User: My target is a type II toxin-antitoxin RelE/ParE family toxin from Methanomicrobia: MNSFTIKIREPAEKRLRKFDKNIQKRFAIKIRKLKENPDIHGKPLRGSLHGYWELYFENKIRIMYSIDHNEKVVVIEAIRHKNEF

My starting antibody Fv is: VH: QVQLQESGPGLVKPSETLSLTCTVSGGSILTYGVLWGWIRQPPGKGLEWIGSIDYDRNTTYNPSLKSRVTISVDTSKNQFSLKMNSMTAADTAVYYCARNSGDIRGGIIEIGVAPFDYWGQGTLVTVSS VL: QSALTQPPSVSGAPGQRVAISCTGSSANTADFFAFHWYQQLPRTAPKLLIYGNNRRPSGVPDRFSGSQSGTSASLVITGLQPEDEADYFCQSYDFFSRISVFGTGTKVTVL

Where does it sit?

Expert: It covers a target strand, Thr5 to Arg9, and the neighbouring helices. In CDR-H3, VH Ile109 and Ile111 form backbone hydrogen bonds with target Ile8 and Ile6, while VL Phe33, Phe95 and Phe96 lie against the helices. Numbering is sequential along each chain, and antibody residues are marked VH or VL. All structures and binding effects here are computed predictions, not experimental findings.

User: The first mutant changes VH asparagine 58 to threonine and VL serine 97 to threonine. Neither original residue keeps contact with the target. Is it predicted to be the better binder?

Expert: Yes, predicted better, so both substitutions are carried forward. Neither threonine steadily touches the target, suggesting an indirect effect on loop shape. VH Tyr32 now meets target Glu10 and hydrogen-bonds to Glu13, and VH Gly107 pairs with the backbone of target Glu10. Some contacts disappear, including a salt bridge from VH Glu110 to target Lys7.

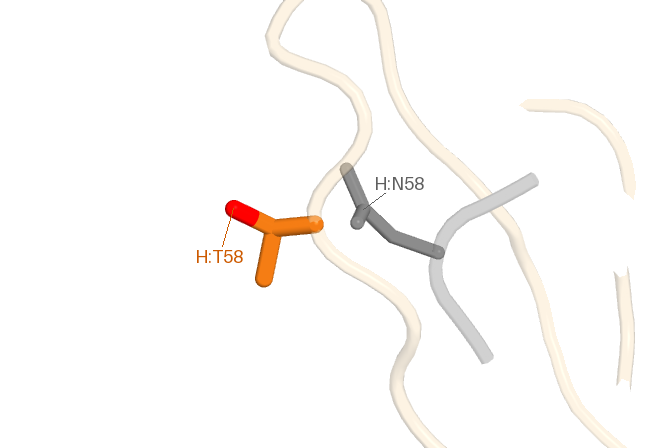
VH asparagine 58 to threonine, old side chain gray and new orange, with no target residue (blue in other close-ups) near enough to draw. Here and below, any dashes link polar atoms that lie close in one sampled model; the description keeps to bonds found in a majority of the models.

User: Take VH isoleucine 108 to phenylalanine with VL phenylalanine 95 to valine. The isoleucine touches target Lys7 and Arg9, and VL Phe95 touches target Ile8, Glu13 and Arg17. Is this a weaker binder?

Expert: Yes, predicted far weaker, with no reliable pose. A ring may crowd the strand, or the small valine may leave a gap.

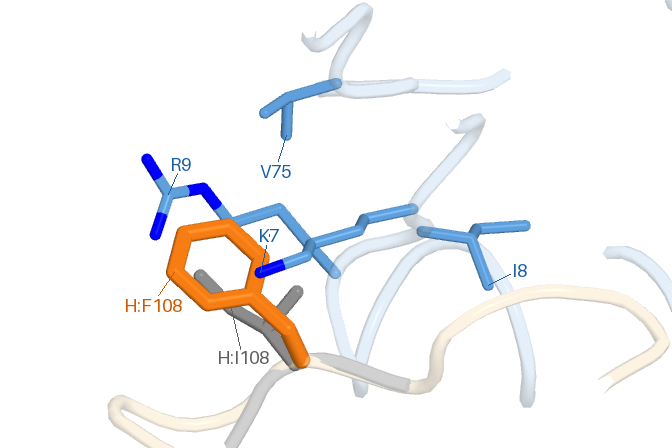
VH isoleucine 108 to phenylalanine, beside target Lys7, Ile8, Arg9 and Val75.

User: VH Glu110 rests on target Thr5 and Lys7, and VL Phe96 on target Leu16, Phe27 and Ala28. Does changing glutamate 110 to leucine and phenylalanine 96 to alanine strengthen or weaken binding?

Expert: It is predicted to weaken it greatly. No convincing complex emerges. Alanine probably cannot cover that hydrophobic patch, though the leucine may also contribute.

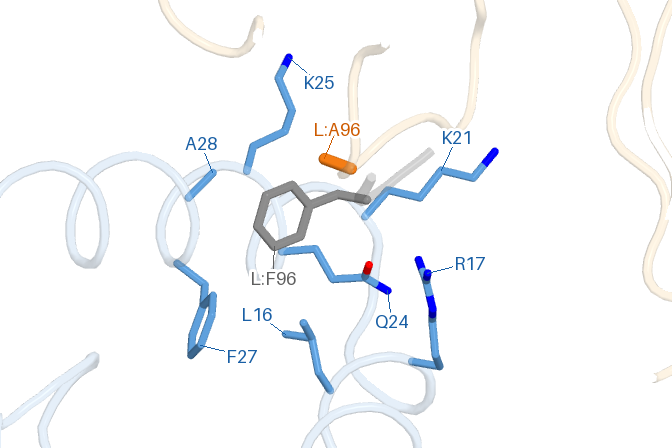
VL phenylalanine 96 to alanine, overlaid on the earlier pose near target Leu16, Phe27 and Ala28.

User: Suppose VH glutamate 110 to leucine comes with VL aspartate 31 to arginine. The aspartate grazes target Lys25, Ala28 and Arg32. Is that better?

Expert: No, predicted far worse, and its placement is uncertain. Both substitutions remove negative charge near basic target residues, and arginine could add repulsion.

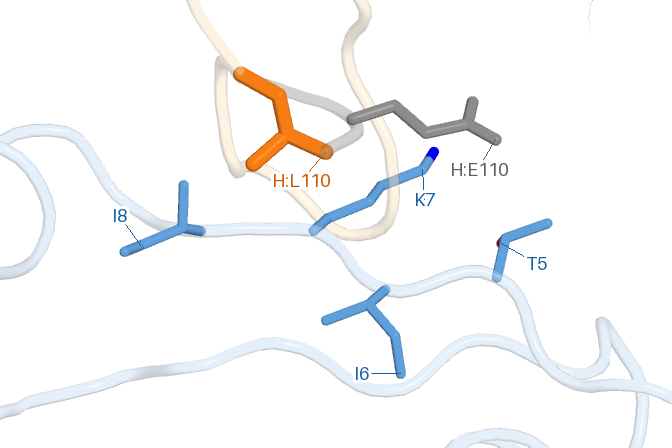
VH glutamate 110 to leucine, overlaid on the earlier pose beside target Thr5 to Ile8.

User: What about VH isoleucine 111 to leucine with VL phenylalanine 95 to tyrosine? The isoleucine sits against target Ile6 and Ile8, the ring against Ile8, Glu13 and Arg17. Is binding weaker?

Expert: Not weaker, just about equivalent in the predictions, so neither is kept. Leucine retains the backbone bond and also reaches target Lys7. Tyrosine hydrogen-bonds to target Glu13 but leaves Ile8, so gains and losses may cancel.

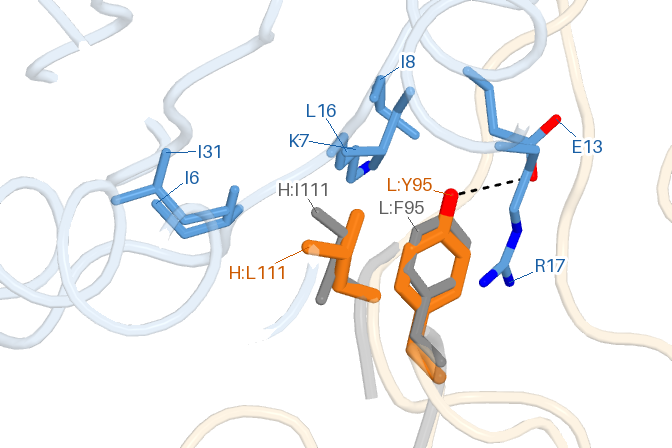
VL phenylalanine 95 to tyrosine and VH isoleucine 111 to leucine, with target Ile6, Ile8, Glu13 and Arg17.

User: VH Tyr55 hydrogen-bonds to target Glu13, and VL Thr29 touches target Lys25. Which way does binding move with tyrosine 55 to leucine and threonine 29 to asparagine?

Expert: Predicted binding stays about the same, and the best design so far stands. Leucine loses the bond, and asparagine only brushes target Ala28. Other partners of target Glu13 may make that bond dispensable.

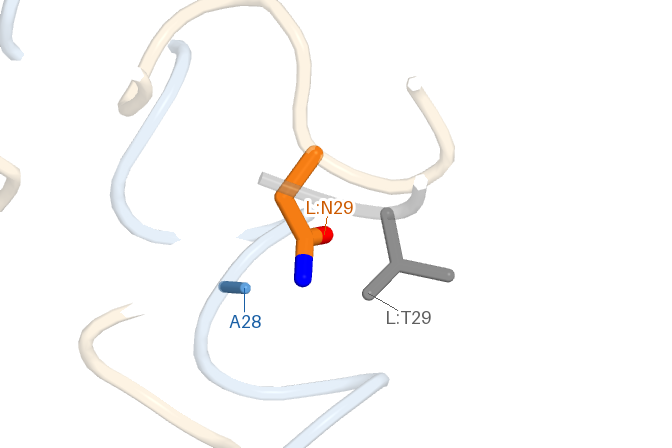
VL threonine 29 to asparagine near target Ala28, with the old binder overlaid on the new pose.

User: Consider VL arginine 55 to tryptophan and VL phenylalanine 95 to tryptophan. The arginine just reaches target Thr5, while the phenylalanine spans Ile8, Glu13 and Arg17. Is this the better binder?

Expert: No, predicted much worse. VL Trp55 has no lasting contact, and VL Trp95 trades target Ile8 for Leu16. VL Phe96 loses target Leu16, and VH Glu110 loses target Lys7. The larger ring may displace its neighbour, but removing the arginine could matter too.

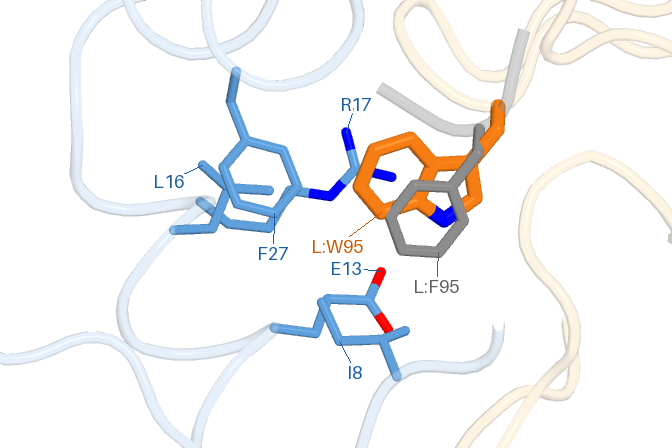
VL phenylalanine 95 to tryptophan, among target Ile8, Glu13, Leu16, Arg17 and Phe27.

User: Do VH isoleucine 109 to tyrosine and VH isoleucine 111 to arginine make a weaker binder? Both isoleucines pair with the strand, the former also touching target Glu13, the latter Ile6 and Ile8.

Expert: Yes, a far weaker one is predicted, without a dependable pose. A charge against those target isoleucines would probably be costly, and the bulky tyrosine might disturb the pairing.

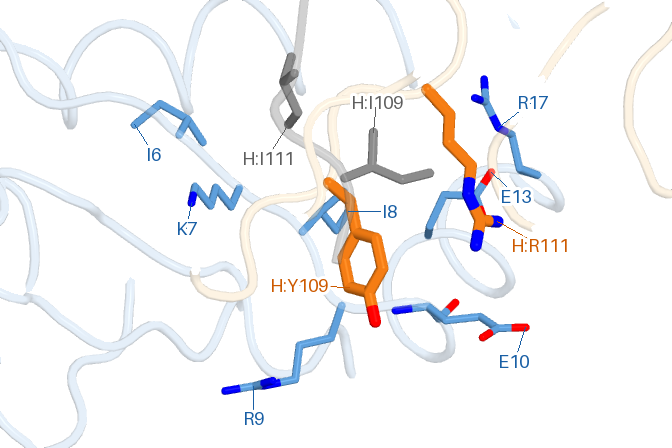
VH isoleucine 109 to tyrosine and isoleucine 111 to arginine, overlaid on the earlier pose by target Ile6, Ile8 and Glu13.

User: In the best design so far, VL Phe32 covers target Ile6, Ala28, Ile31, Arg32 and Lys35. Does phenylalanine 32 to valine, with VH isoleucine 111 to leucine on the strand, strengthen or weaken binding?

Expert: It is predicted to weaken it. Leucine keeps the strand contacts, whereas valine makes only a backbone hydrogen bond to target Arg32. Valine may be too short to fill this patch.

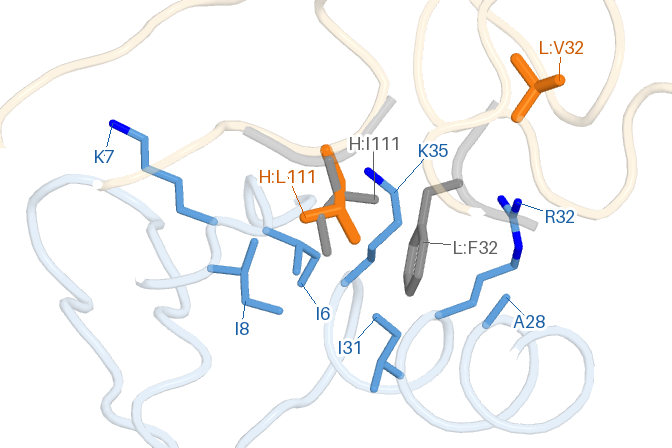
VH isoleucine 111 to leucine and VL phenylalanine 32 to valine, with target Ile6, Ile8, Ile31 and Arg32.

User: Is VH isoleucine 111 to tyrosine with VL phenylalanine 96 to tyrosine better? The isoleucine meets target Ile6 and Ile8, the phenylalanine Leu16, Phe27 and Ala28.

Expert: No, predicted far worse. There is no trustworthy pose to inspect, but these nonpolar surfaces may tolerate extra bulk and hydroxyl groups poorly.

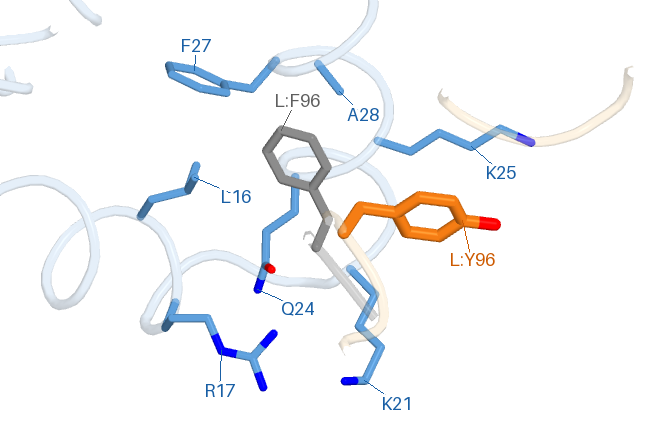
VL phenylalanine 96 to tyrosine, near target Leu16, Gln24, Phe27 and Ala28.

User: VH Tyr55 hydrogen-bonds to target Glu13, and VL Arg98 forms a salt bridge with it while lying against target Arg17. Would tyrosine 55 to glutamine and arginine 98 to tyrosine weaken binding?

Expert: Yes, predicted binding is much weaker, and the pose is unresolved. Since an earlier mutant tolerates losing VH Tyr55, the missing salt bridge is the likelier cause.

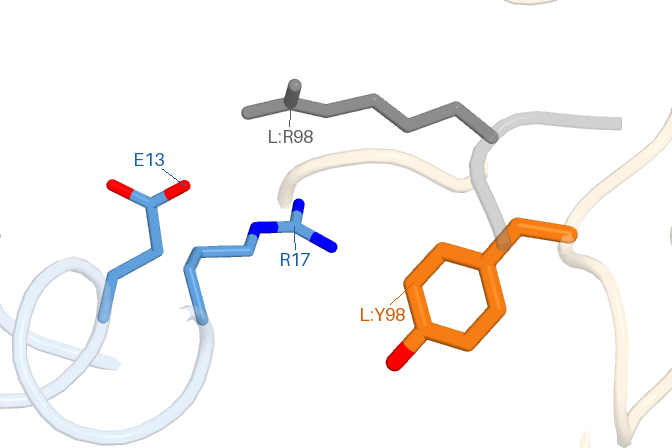
VL arginine 98 to tyrosine, overlaid on the earlier pose beside target Glu13 and Arg17.

User: Pair VL arginine 55 to leucine, at the fringe by target Thr5, with VL phenylalanine 95 to tyrosine, over target Ile8, Glu13 and Arg17. Stronger or weaker?

Expert: Predicted far weaker. Leucine makes no stable contact, and tyrosine again bonds to target Glu13. That tyrosine also appears in a comparable mutant, so suspicion falls on losing VL Arg55, although its faint contact does not explain such a drop.

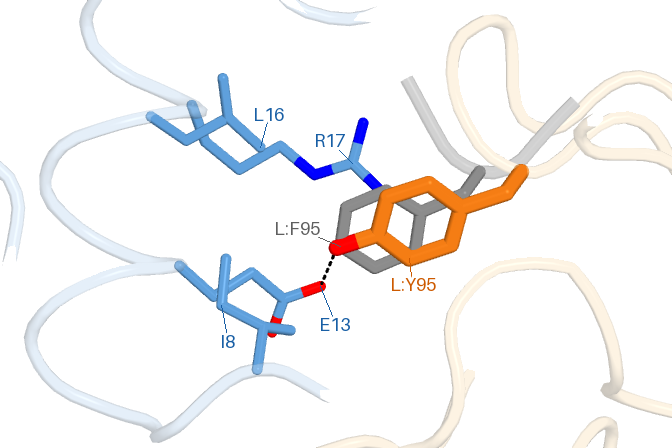
VL phenylalanine 95 to tyrosine, with target Ile8, Glu13, Leu16 and Arg17.

User: Is VH tyrosine 32 to phenylalanine with VL arginine 98 to phenylalanine an improvement? Both originals bond to target Glu13, and they touch Glu10 and Arg17 respectively.

Expert: No, predicted far worse, with no well-defined complex. Each substitution removes a polar partner of target Glu13, plausibly leaving its charge poorly satisfied.

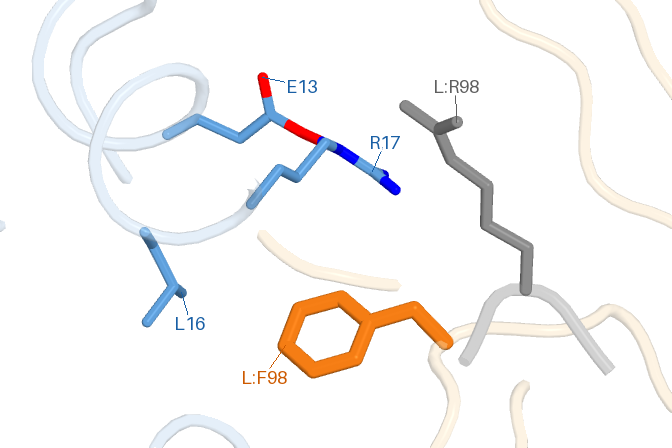
VL arginine 98 to phenylalanine, beside target Glu13, Leu16 and Arg17.

User: Take VH glycine 106 to asparagine and VL phenylalanine 32 to leucine. The glycine has no regular contact, while the ring covers target Ile6, Ala28, Ile31, Arg32 and Lys35. Is this weaker?

Expert: Not weaker; predicted stronger, in fact, and it becomes the best design so far. Asparagine lightly touches target Arg9, and leucine holds Ala28, Ile31 and Arg32. Leucine may fit the helix more comfortably than a ring while reaching farther than valine, but either substitution could supply the gain.

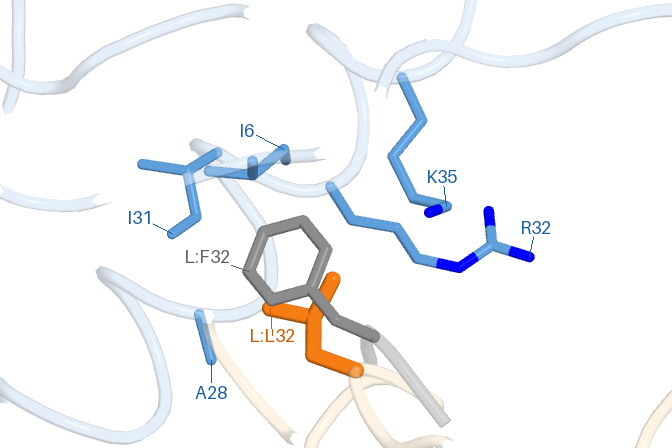
VL phenylalanine 32 to leucine, with target Ile6, Ala28, Ile31, Arg32 and Lys35.

User: VH Ile111 now rests on target Ile8, and VL Leu32 on that helix. Do isoleucine 111 to leucine and leucine 32 to phenylalanine strengthen or weaken binding?

Expert: They are predicted to weaken it. VH Leu111 adds packing against target Ile6 and Lys7, and nearby loop residues gain contacts, yet the restored ring misses target Ile31. Fit at the helix may matter more than extra strand contact.

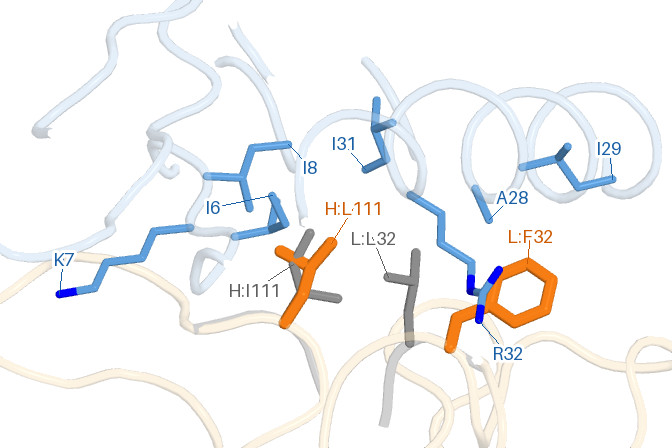
VH isoleucine 111 to leucine and VL leucine 32 to phenylalanine, with target Ile6, Ile8, Ala28 and Ile31.

User: Is VL aspartate 31 to glutamate with VL leucine 32 to phenylalanine better? The aspartate skims target Arg32, and the leucine meets Ala28, Ile31 and Arg32.

Expert: No, predicted worse. Glutamate finds no steady partner, the ring retains only target Arg32, and VH Tyr32 loses its packing against target Glu13. CDR-L1 appears to sit less snugly.

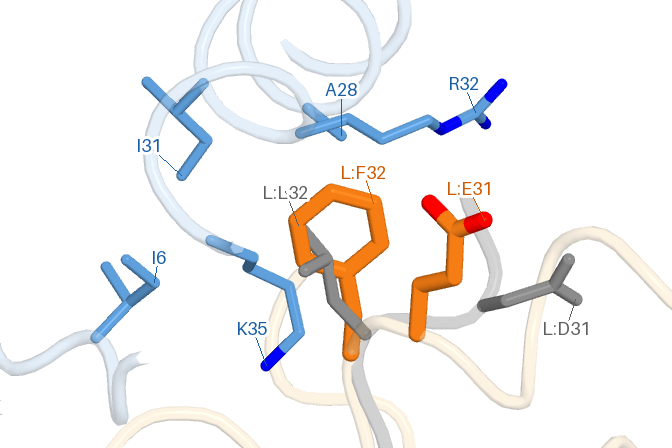
VL leucine 32 to phenylalanine and aspartate 31 to glutamate, near target Ala28, Ile31 and Arg32.

User: Does VH isoleucine 111 to leucine, at target Ile8, with VL aspartate 31 to glutamate, at the edge of target Arg32, make a weaker binder?

Expert: Yes, predicted far weaker. Leucine touches target Ile6, Lys7 and Ile8, glutamate makes no lasting contact, and VH Tyr32 again loses packing against target Glu13. These modest shifts do not explain so large a loss.

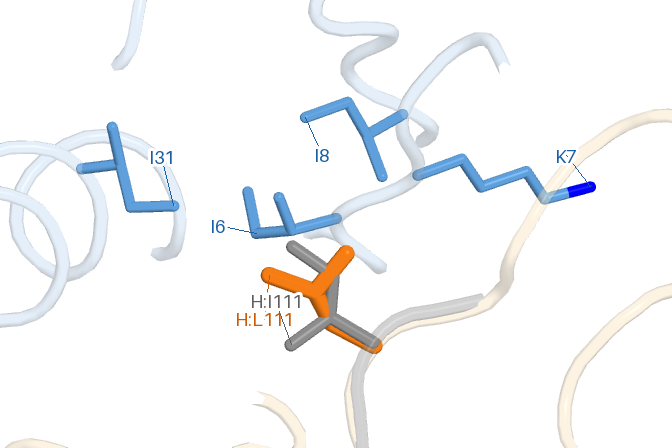
VH isoleucine 111 to leucine, beside target Ile6, Lys7, Ile8 and Ile31.

User: Which design comes out best, and what does this target want?

Expert: The best carries VH asparagine 58 to threonine, VH glycine 106 to asparagine, VL phenylalanine 32 to leucine and VL serine 97 to threonine. It is predicted to bind better than the start, with a confidently modelled interface.

Its sequence is: VH: QVQLQESGPGLVKPSETLSLTCTVSGGSILTYGVLWGWIRQPPGKGLEWIGSIDYDRTTTYNPSLKSRVTISVDTSKNQFSLKMNSMTAADTAVYYCARNSGDIRNGIIEIGVAPFDYWGQGTLVTVSS VL: QSALTQPPSVSGAPGQRVAISCTGSSANTADLFAFHWYQQLPRTAPKLLIYGNNRRPSGVPDRFSGSQSGTSASLVITGLQPEDEADYFCQSYDFFTRISVFGTGTKVTVL

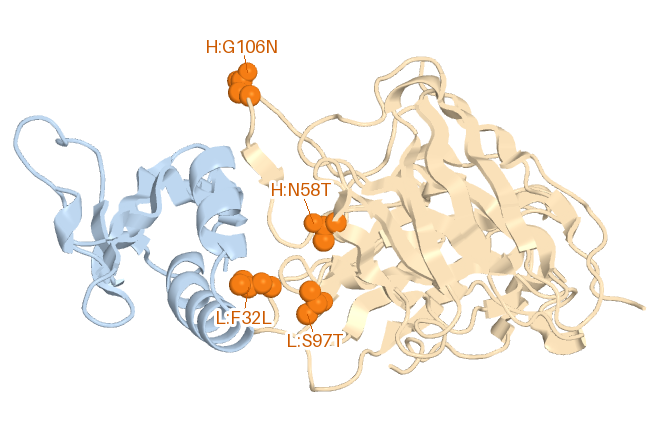
The whole final complex, target pale blue and binder pale orange, with side chains that differ from the start as orange spheres.

The predictions favor a CDR-H3 that pairs its backbone with the target, through VH Gly107, Ile109 and Ile111 against target Glu10, Ile8 and Ile6. They favor isoleucines at VH 108, 109 and 111, with glutamate at VH 110 beside target Lys7.

On the helices, they favor nonpolar side chains of matching size: leucine at VL 32 against target Ala28 and Ile31, phenylalanine at VL 95 reaching target Ile8, and phenylalanine at VL 96 over target Leu16 and Phe27. Target Glu13 appears to want polar partners, particularly VL Arg98 and VH Tyr32.

They disfavor bulky or positively charged replacements along the strand, small residues at VL 32, 95 or 96, and aromatics at VL 98. VL Asp31 and Arg55 also look worth keeping despite their sparse contacts. Because every mutant combines substitutions, each preference at a single position remains an inference.